Q: The target is the C-terminal domain-containing protein of transcriptional coactivator p15 (PC4), from bacteria.
Target sequence: MAEFTFNIEEHLLTLSENDKGWTKELNRVSFNGAEAKWDIRTWSPDHTKMGKGITLTNEEFKTILDAFRK
The binder is a nanobody, numbered sequentially along the chain.
Starting nanobody: DVQLVESGGGLVQPGGSLRLSCAASESISSSSSMAWYRQGPGEQRELVAVIIIEDYEIYADSVKGRFTISRDNAKNMVYLLMSNLRPEDTAVYYCNRPSPKPWGQGTQVTVSS

Predicted complex (target, then binder):
């Protein structure tokens, strides 16, 4: 039986934390064993539960970064 | 598993420069982030610099303008060029991915007159 999996391969930043200990983070996350992508998402305090979020390719993330780079 | 070995530390006077090296035991994916951290006496380990997306550099405010991270994927090397060093830069410096994996031995940098 195929099951959904994820692996937080890199943690870059914690953007915010709510009063219940959930964090919004910028990570590189592998979903279902795929190559890790940039991921902005909320997480439970023990990182066992994912909140809502969005993934970005390297190209998309670089476009954001370049908009602010001098 | 990839082993990371830091080197290039030493004793340097304030205002001096050092280049730290991080040698990887095997090729590191160009899509992987690489970072330098440091831990001063009695302090928690802190992020100093990270290089992501091959060539995008991000620095802690305390070192911005003085330190430069770089990588050479062909040589499996990551570097930290430190200039205008201050006594508060004294620490053991570690190279790692920004991930929960074991730390190496690090390399000591001491800035003292």
């Amino acid at each position: 039986m195929a099951e959904f999996t994820f692996n937080i391969e890199e943690h870059l930043l914690t953007l915010s934390e709510n009063d219940k200990g959930w964090t919004k983070e910028l990570n590189r996350v592998s979903f279902n064993g795929a190559e890790a992508k940039w991921d902005i998402r909320t997480w439970s305090p023990d990182h066992t539960k994912m909140g809502k979020g969005i993934t970005l390719t390297n190209e998309e993330f670089k476009t954001i970064l370049d908009a602010f780079r001098k | 598993d990839v082993q990371l070995v830091e080197s290039g530390g030493g004793l340097v006077q304030p205002g001096g420069s050092l280049r730290l090296s991080c040698a990887a035991s095997e090729s590191i994916s160009s899509s992987s982030s690489m970072a330098w951290y440091r831990q001063g006496p009695g302090e928690q380990r802190e992020l100093v610099a990270v290089i992501i997306i091959e060539d995008y550099e991000i620095y802690a405010d305390s070192v911005k303008g003085r330190f430069t991270i770089s990588r050479d994927n062909a040589k499996n090397m990551v570097y930290l060029l430190m200039s205008n060093l201050r006594p508060e830069d004294t620490a053991v410096y570690y190279c790692n991915r920004p991930s929960p994996k074991p730390w190496g031995q690090g390399t000591q940098v001491t800035v003292s007159s």
Every structure and every verdict on binding here is computed, read from modelled complexes and how well their interfaces score; nothing is measured. The first variant is S31I/S32Y/P98R: two serines in the first binding loop (CDR1) and a proline in the third (CDR3). How does it compare with the baseline, the starting nanobody?

A: It is expected to be a weaker binder, so the baseline stays. There, the backbone of binder Ser31 hydrogen-bonds to target Arg28, Ser32 sits loosely near target Glu10 and Arg28, and Pro98 lies against Glu10 while sharing a backbone-to-backbone hydrogen bond with target His11. For the variant, the model finds no reliable placement, so its new contacts can't be read. One possible reason is bulk, since all three side chains grow, but the substitutions aren't separated.

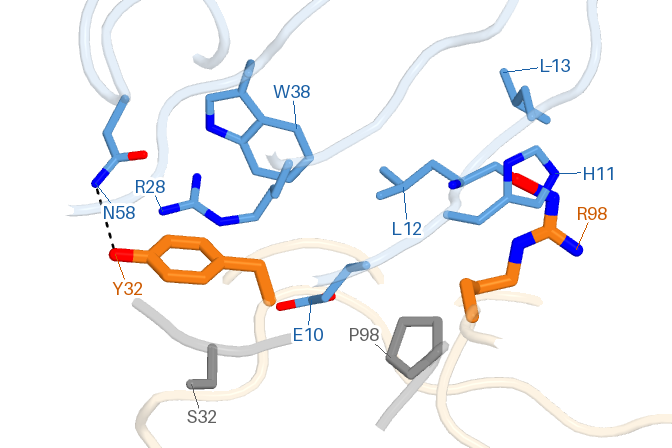
Close-up of S32Y and P98R, with the old side chains in gray, the new ones in orange and target residues including Glu10, His11, Arg28 and Trp38 in blue. Each close-up shows one of several predicted models, with close polar atoms joined by dashes; the text goes by what most predictions agree on, which may be fewer bonds.

Q: Next is S33M/I52V/I53Q, which changes the last serine of that CDR1 run and two neighbouring isoleucines in the second loop, CDR2. What happens?

A: Predicted binding is weaker, and the baseline is kept. Ser33 hydrogen-bonds to target Glu10 through both its backbone and its side chain. Ile52 rests against target Trp38 and Phe61, and Ile53 against Trp38 and the chain of Lys62. The variant has no dependable pose. Methionine can't replace the serine side chain's hydrogen bond, and glutamine is a polar substitute for a greasy residue, so either may contribute.

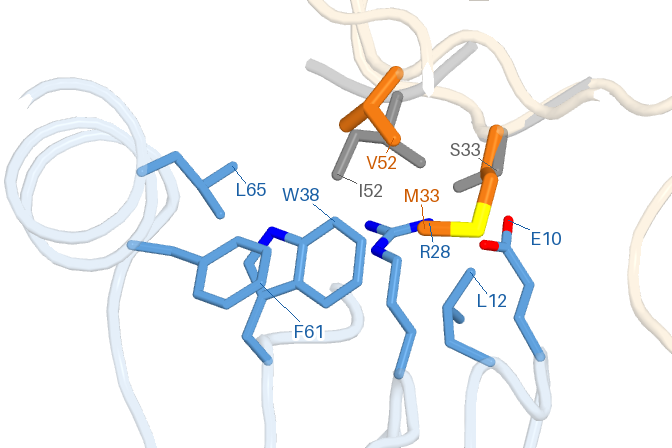
Close-up of S33M and I52V, with the variant laid onto the earlier design's pose, near target residues including Glu10, Trp38, Phe61 and Leu65.

Q: P100R is a single substitution in CDR3, at a proline with no steady contact to the target. Does a long, positively charged side chain change anything?

A: Yes, it is predicted to be helpful, and P100R joins the baseline. Arg100 comes only loosely near target Glu9, an acidic residue whose charge should suit it. The firmer gain is next door: the side chain of binder Ser99 now hydrogen-bonds to the backbone of target His11 and rests against that residue. The contacts explain the improvement only in part.

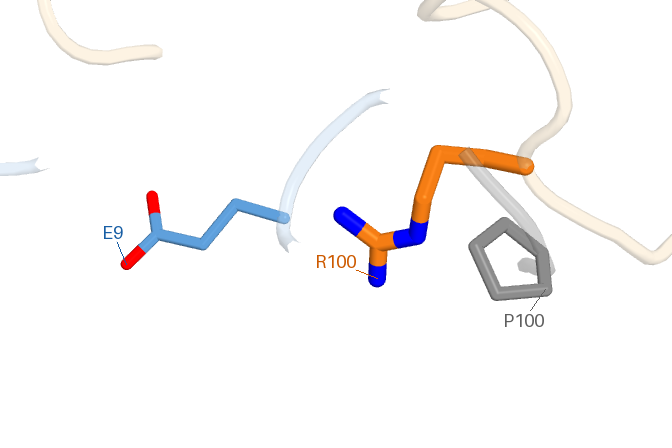
Close-up of P100R beside target Glu9.

Q: S33H puts histidine at position 33, where serine makes its two hydrogen bonds to target Glu10. Is the larger ring tolerated?

A: Not on this baseline: S33H is expected to hurt badly, and Ser33 remains. Histidine could in principle still hydrogen-bond to an acid, yet the model gives no trustworthy pose. The ring is much larger than serine's side chain, so it may not fit beside the loops as they stand.

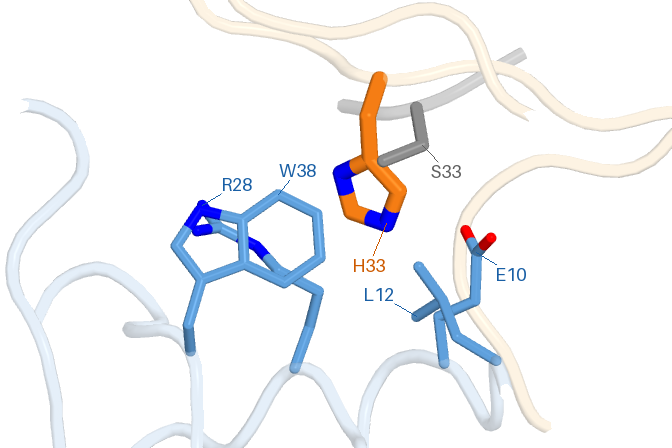
Close-up of S33H near target Glu10, Leu12, Arg28 and Trp38.

Q: Now I53M/R97H/P98H. Ile53 lies against target Trp38, Asn58 and Lys62. In CDR3, Arg97 forms salt bridges with target Glu9 and Glu10, though close to the like-charged Arg28, and Pro98 now touches target Leu12. How does the triple fare?

A: It is inferior by the score, and none of the three is carried forward. With no settled pose, the replacement contacts are unknown. The likeliest weak point is R97H, because histidine is a much less dependable positive charge than arginine for a site facing two glutamates. The result can't be divided among the three, so it doesn't condemn methionine at 53 or histidine at 98.

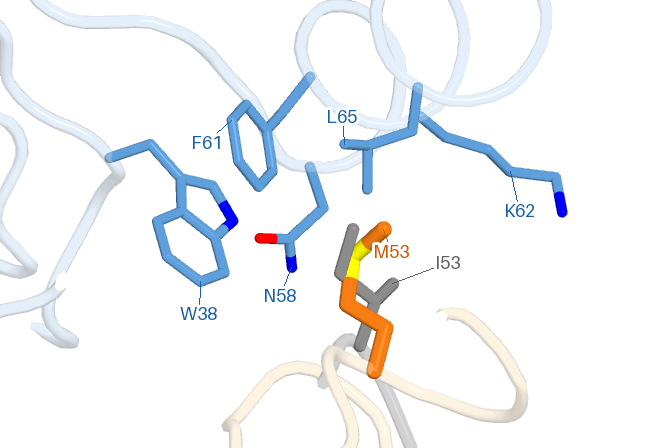
Close-up of I53M near target Trp38, Asn58, Phe61, Lys62 and Leu65.

Q: What about S33H/R97H/P98H, three histidines at once, on the same baseline?

A: This variant is expected to be a much weaker binder, and the baseline is unchanged. It gives up the Ser33 hydrogen bonds to target Glu10, the Arg97 salt bridges and Pro98's contact with Leu12, with no confident arrangement to replace them. S33H alone already scores far below this baseline, and the loss of arginine's firm charge may add to the harm.

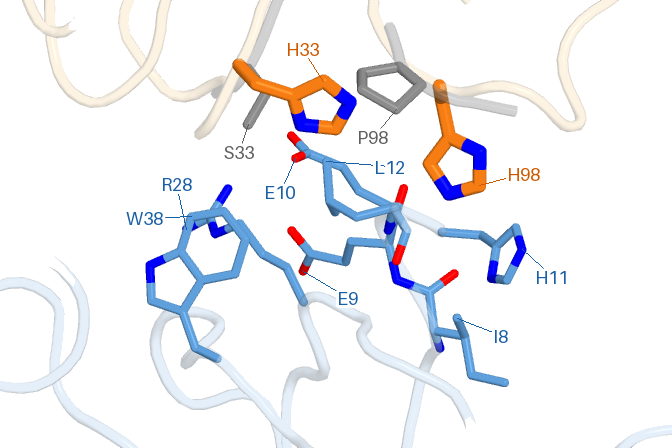
Close-up of S33H and P98H, with the variant laid onto the earlier design's pose, near target residues including Ile8, Glu10, His11 and Leu12.

Q: And S33H/R97H, with Pro98 left in place?

A: Keeping the proline doesn't rescue it: predicted binding is again far weaker, and both substitutions are dropped. Positions 33 and 97 both address target Glu10, so the pair disturbs two contacts with one residue. Again the pose is unreliable, and how much R97H adds to the damage seen with S33H alone stays open.

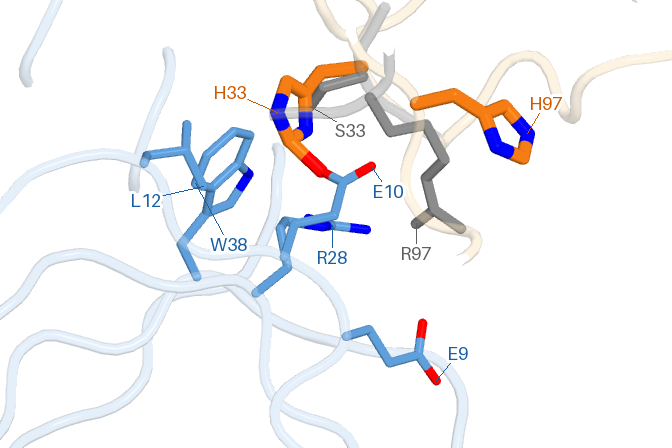
Close-up of S33H and R97H near target Glu9, Glu10, Leu12, Arg28 and Trp38.

Q: S33H/P98H/S99A keeps Arg97 but changes both residues after it. Ser99, remember, hydrogen-bonds to the backbone of target His11. What is the verdict?

A: This one is superior by the score, and all three substitutions enter the baseline. His33 keeps both hydrogen bonds to target Glu10, adds a side-chain hydrogen bond to the backbone of His11, and lies against Glu10, Leu12 and Trp38. The side chain of His98 hydrogen-bonds to the backbone of target Ile8 and touches Ile8, Glu10 and His11. Ala99 has no steady contact.

The binder also shifts. Ser31 gains a backbone hydrogen bond to Trp38 and a side-chain one to Asn58, while Ile53 loses Asn58, and Tyr56 loses Lys62 and its hydrogen bond to Asp66. Since S33H fails alone, histidine at 33 seems to depend on its CDR3 neighbours, though whether P98H, S99A or both make room is untested.

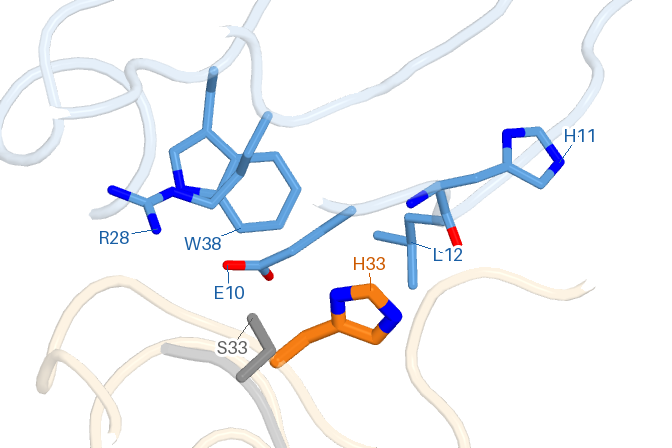
Close-up of S33H near target Glu10, His11, Leu12, Arg28 and Trp38.

Q: S29D/S31G/S32E reworks CDR1. In the new baseline Ser29 is loosely near target Arg28 and Glu35, Ser31 holds Trp38 and Asn58, and Ser32 hydrogen-bonds to Glu10. Does added negative charge work here?

A: The variant is predicted to be very harmful, so the serines stay. No dependable pose emerges. S32E would set an acid facing target Glu10, where like charges should repel, and S31G removes the side chain that reaches Asn58. Which substitution costs most isn't known.

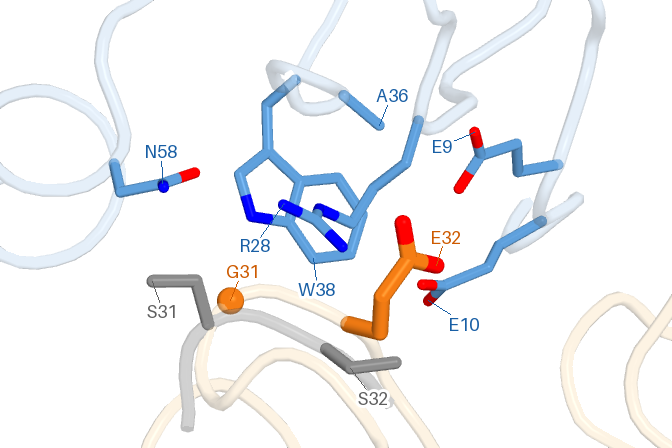
Close-up of S31G and S32E, with the variant laid onto the earlier design's pose, near target residues including Glu10, Arg28, Trp38 and Asn58.

Q: H98P/R100P puts prolines back at two CDR3 positions. Arg100 now forms a salt bridge with target Glu25 and lies against His47. Can the baseline do without these side chains?

A: Apparently not: predicted binding drops sharply, and His98 and Arg100 are retained. Proline's side chain can neither make His98's hydrogen bond to the backbone of Ile8 nor carry the charge that pairs with Glu25. That loss is a reasonable explanation, although the variant's own pose is uncertain and the two changes aren't separated.

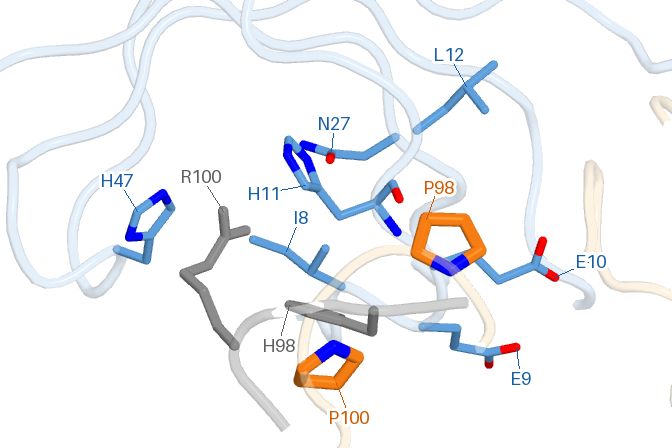
Close-up of H98P and R100P, with the variant laid onto the earlier design's pose, near target residues including Ile8, Glu10, His11 and His47.

Q: S31I/R97H pairs a greasy CDR1 residue with another test of Arg97, which now has a salt bridge with target Glu10 and a backbone-to-backbone hydrogen bond with His11. What is the result?

A: It is expected to be a far weaker binder, and the baseline holds. Isoleucine's side chain can't hydrogen-bond to target Asn58 as Ser31's does, and histidine is again a less certain partner for Glu10. Either loss could matter, and no reliable pose shows what replaces them.

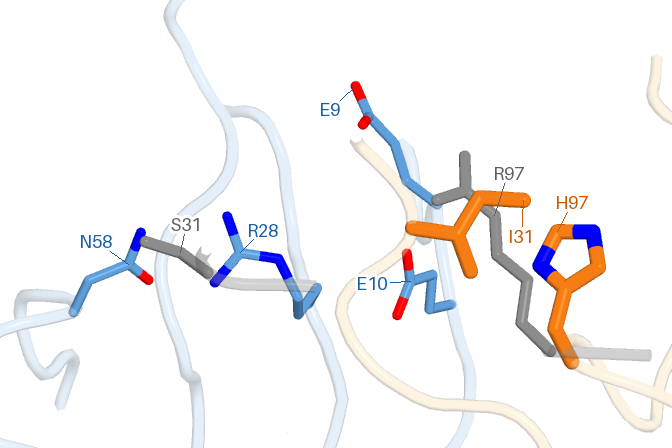
Close-up of S31I and R97H near target Glu9, Glu10, Arg28 and Asn58.

Q: S32G/D55Q/R97P touches all three loops. Asp55, in CDR2, forms a salt bridge with target Arg69. How does this variant do?

A: Substituting all three is expected to hurt severely, so none is kept. Glycine has no side chain to hydrogen-bond with Glu10, glutamine lacks the charge that pairs with Arg69, and proline lacks the charge that pairs with Glu10. The shared theme is lost polar and charged partners, but the blame can't be apportioned, and the modelled pose is not dependable.

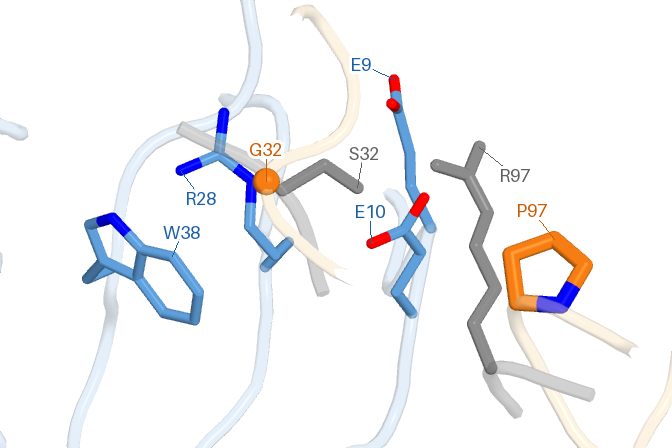
Close-up of S32G and R97P near target Glu9, Glu10, Arg28 and Trp38.

Q: D55E keeps the negative charge and only lengthens the side chain. Is that a harmless swap opposite target Arg69?

A: No, on its own it is predicted to be harmful, and Asp55 stays. The salt bridge to Arg69 disappears, leaving Glu55 only loosely near Lys62. Binder Tyr56 regains Lys62 and a hydrogen bond to Asp66, but Ile52 and Ile53 both lose target Leu65. As the charge is unchanged, the extra length is the probable cause.

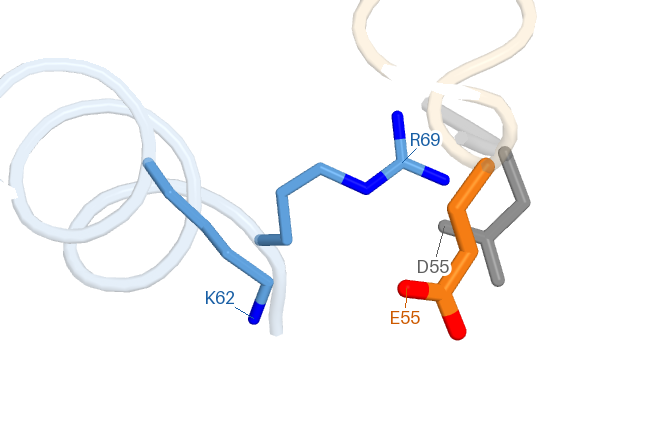
Close-up of D55E near target Lys62 and Arg69.

Q: S31L/S32N returns to CDR1, with a greasy residue at 31 and a larger polar one at 32. What do the predictions say?

A: Predicted binding is much weaker, and both serines remain. Leucine, like isoleucine before it, can't supply the side-chain hydrogen bond to target Asn58. Asparagine could still hydrogen-bond to Glu10, but with no confident pose there is no evidence that it does. The pair leaves each substitution's share unknown.

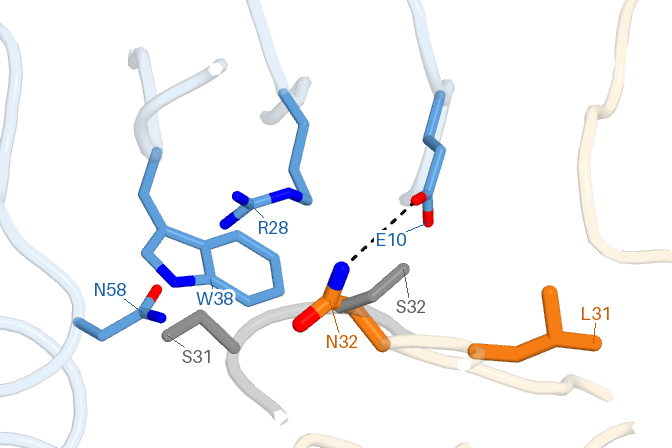
Close-up of S31L and S32N near target Glu10, Arg28, Trp38 and Asn58.

Q: S32F/D55E combines an aromatic residue in CDR1 with the longer acid in CDR2. Does phenylalanine find a surface to use?

A: It does, yet the variant is still expected to be a weaker binder, and the baseline stands. Phe32 settles against target Trp38, Asn58 and Lys62, but Ser32's hydrogen bond to Glu10 is gone. Glu55 keeps a salt bridge with Arg69 while sitting near the like-charged Asp66. The whole pose differs, so the new greasy contact may simply not repay what is given up elsewhere.

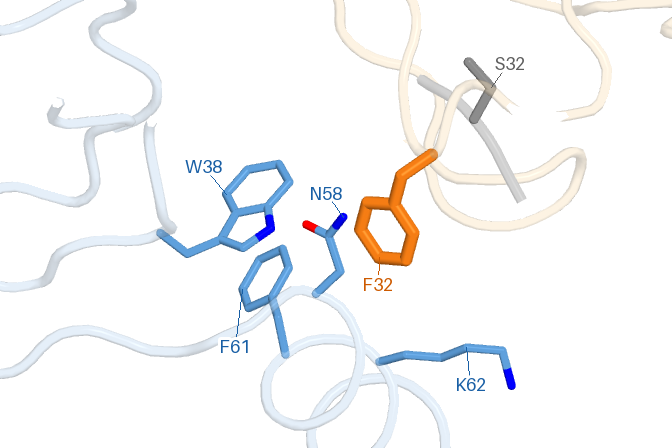
Close-up of S32F, with the old binder laid onto the new pose, near target Trp38, Asn58, Phe61 and Lys62.

Q: I53M/D55E pairs the same longer acid with methionine at 53, where isoleucine lies against target Phe61, Lys62 and Leu65. Where does that lead?

A: The pair is predicted to be helpful and becomes part of the baseline. Met53 contacts Asn58, Phe61 and Lys62, and the backbone of residue 55 hydrogen-bonds to Arg69 in place of the old salt bridge. Tyr56 gains Lys62 and both a hydrogen bond and close contact with Asp66.

There are costs: Ser31 loses its backbone bond to Trp38 and its contact with Asn58, and His33 moves off Trp38. Because D55E alone scores worse, methionine appears to make the longer acid workable, perhaps because its flexible chain adapts to the helix. I53M alone is untested on this baseline.

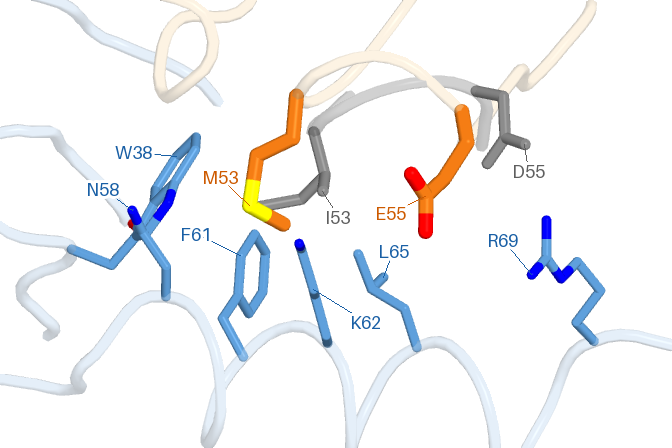
Close-up of I53M and D55E near target residues including Asn58, Phe61, Lys62 and Arg69.

Q: Which design is best overall?

A: It is this last baseline, carrying S33H, I53M, D55E, P98H, S99A and P100R. It is predicted to be a far stronger binder than the starting nanobody, with moderate confidence in the modelled interface.
Best design: DVQLVESGGGLVQPGGSLRLSCAASESISSSSHMAWYRQGPGEQRELVAVIIMEEYEIYADSVKGRFTISRDNAKNMVYLLMSNLRPEDTAVYYCNRHARKPWGQGTQVTVSS

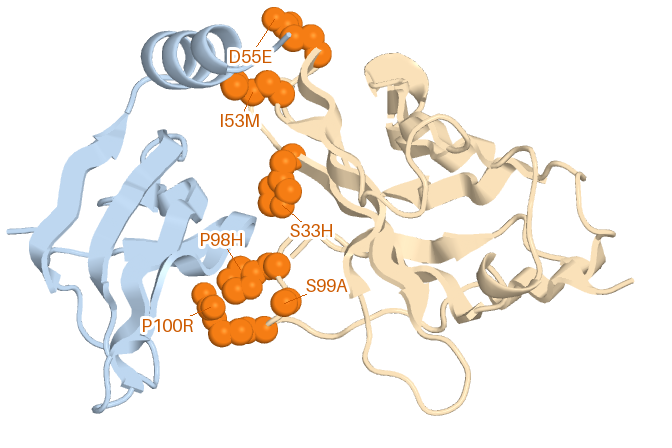
The whole final complex, with the target in pale blue, the binder in pale orange and the side chains that differ from the start as orange spheres.

Q: What, then, does this target want from a binder?

A: The predictions favor a binder that treats its two faces differently. Along the strand from Ile8 to Leu12, they favor hydrogen bonds and positive charge. Arg97 faces Glu10, and every variant that replaces it scores worse, though always alongside other changes. His98 and His33 reach the strand's backbone, but histidine at 33 is favored only together with P98H and S99A. Arg100 suits the acidic surroundings, finally pairing with Glu25.

Against the helix around Phe61, Lys62 and Leu65, greasy side chains look best: Ile52, Met53 and the aromatic Tyr56, which also hydrogen-bonds to Asp66. Tyr56 is never varied, so its value is inferred from contacts alone. At 55 an acid near Arg69 is favored, with glutamate preferred only when methionine is at 53.

Serines 31 and 32 are best left alone: greasy, aromatic, acidic and glycine replacements all appear in weaker variants, though never as single changes. The things to avoid are an acid facing Glu10, the loss of Arg97's charge, and judging a substitution apart from its neighbours.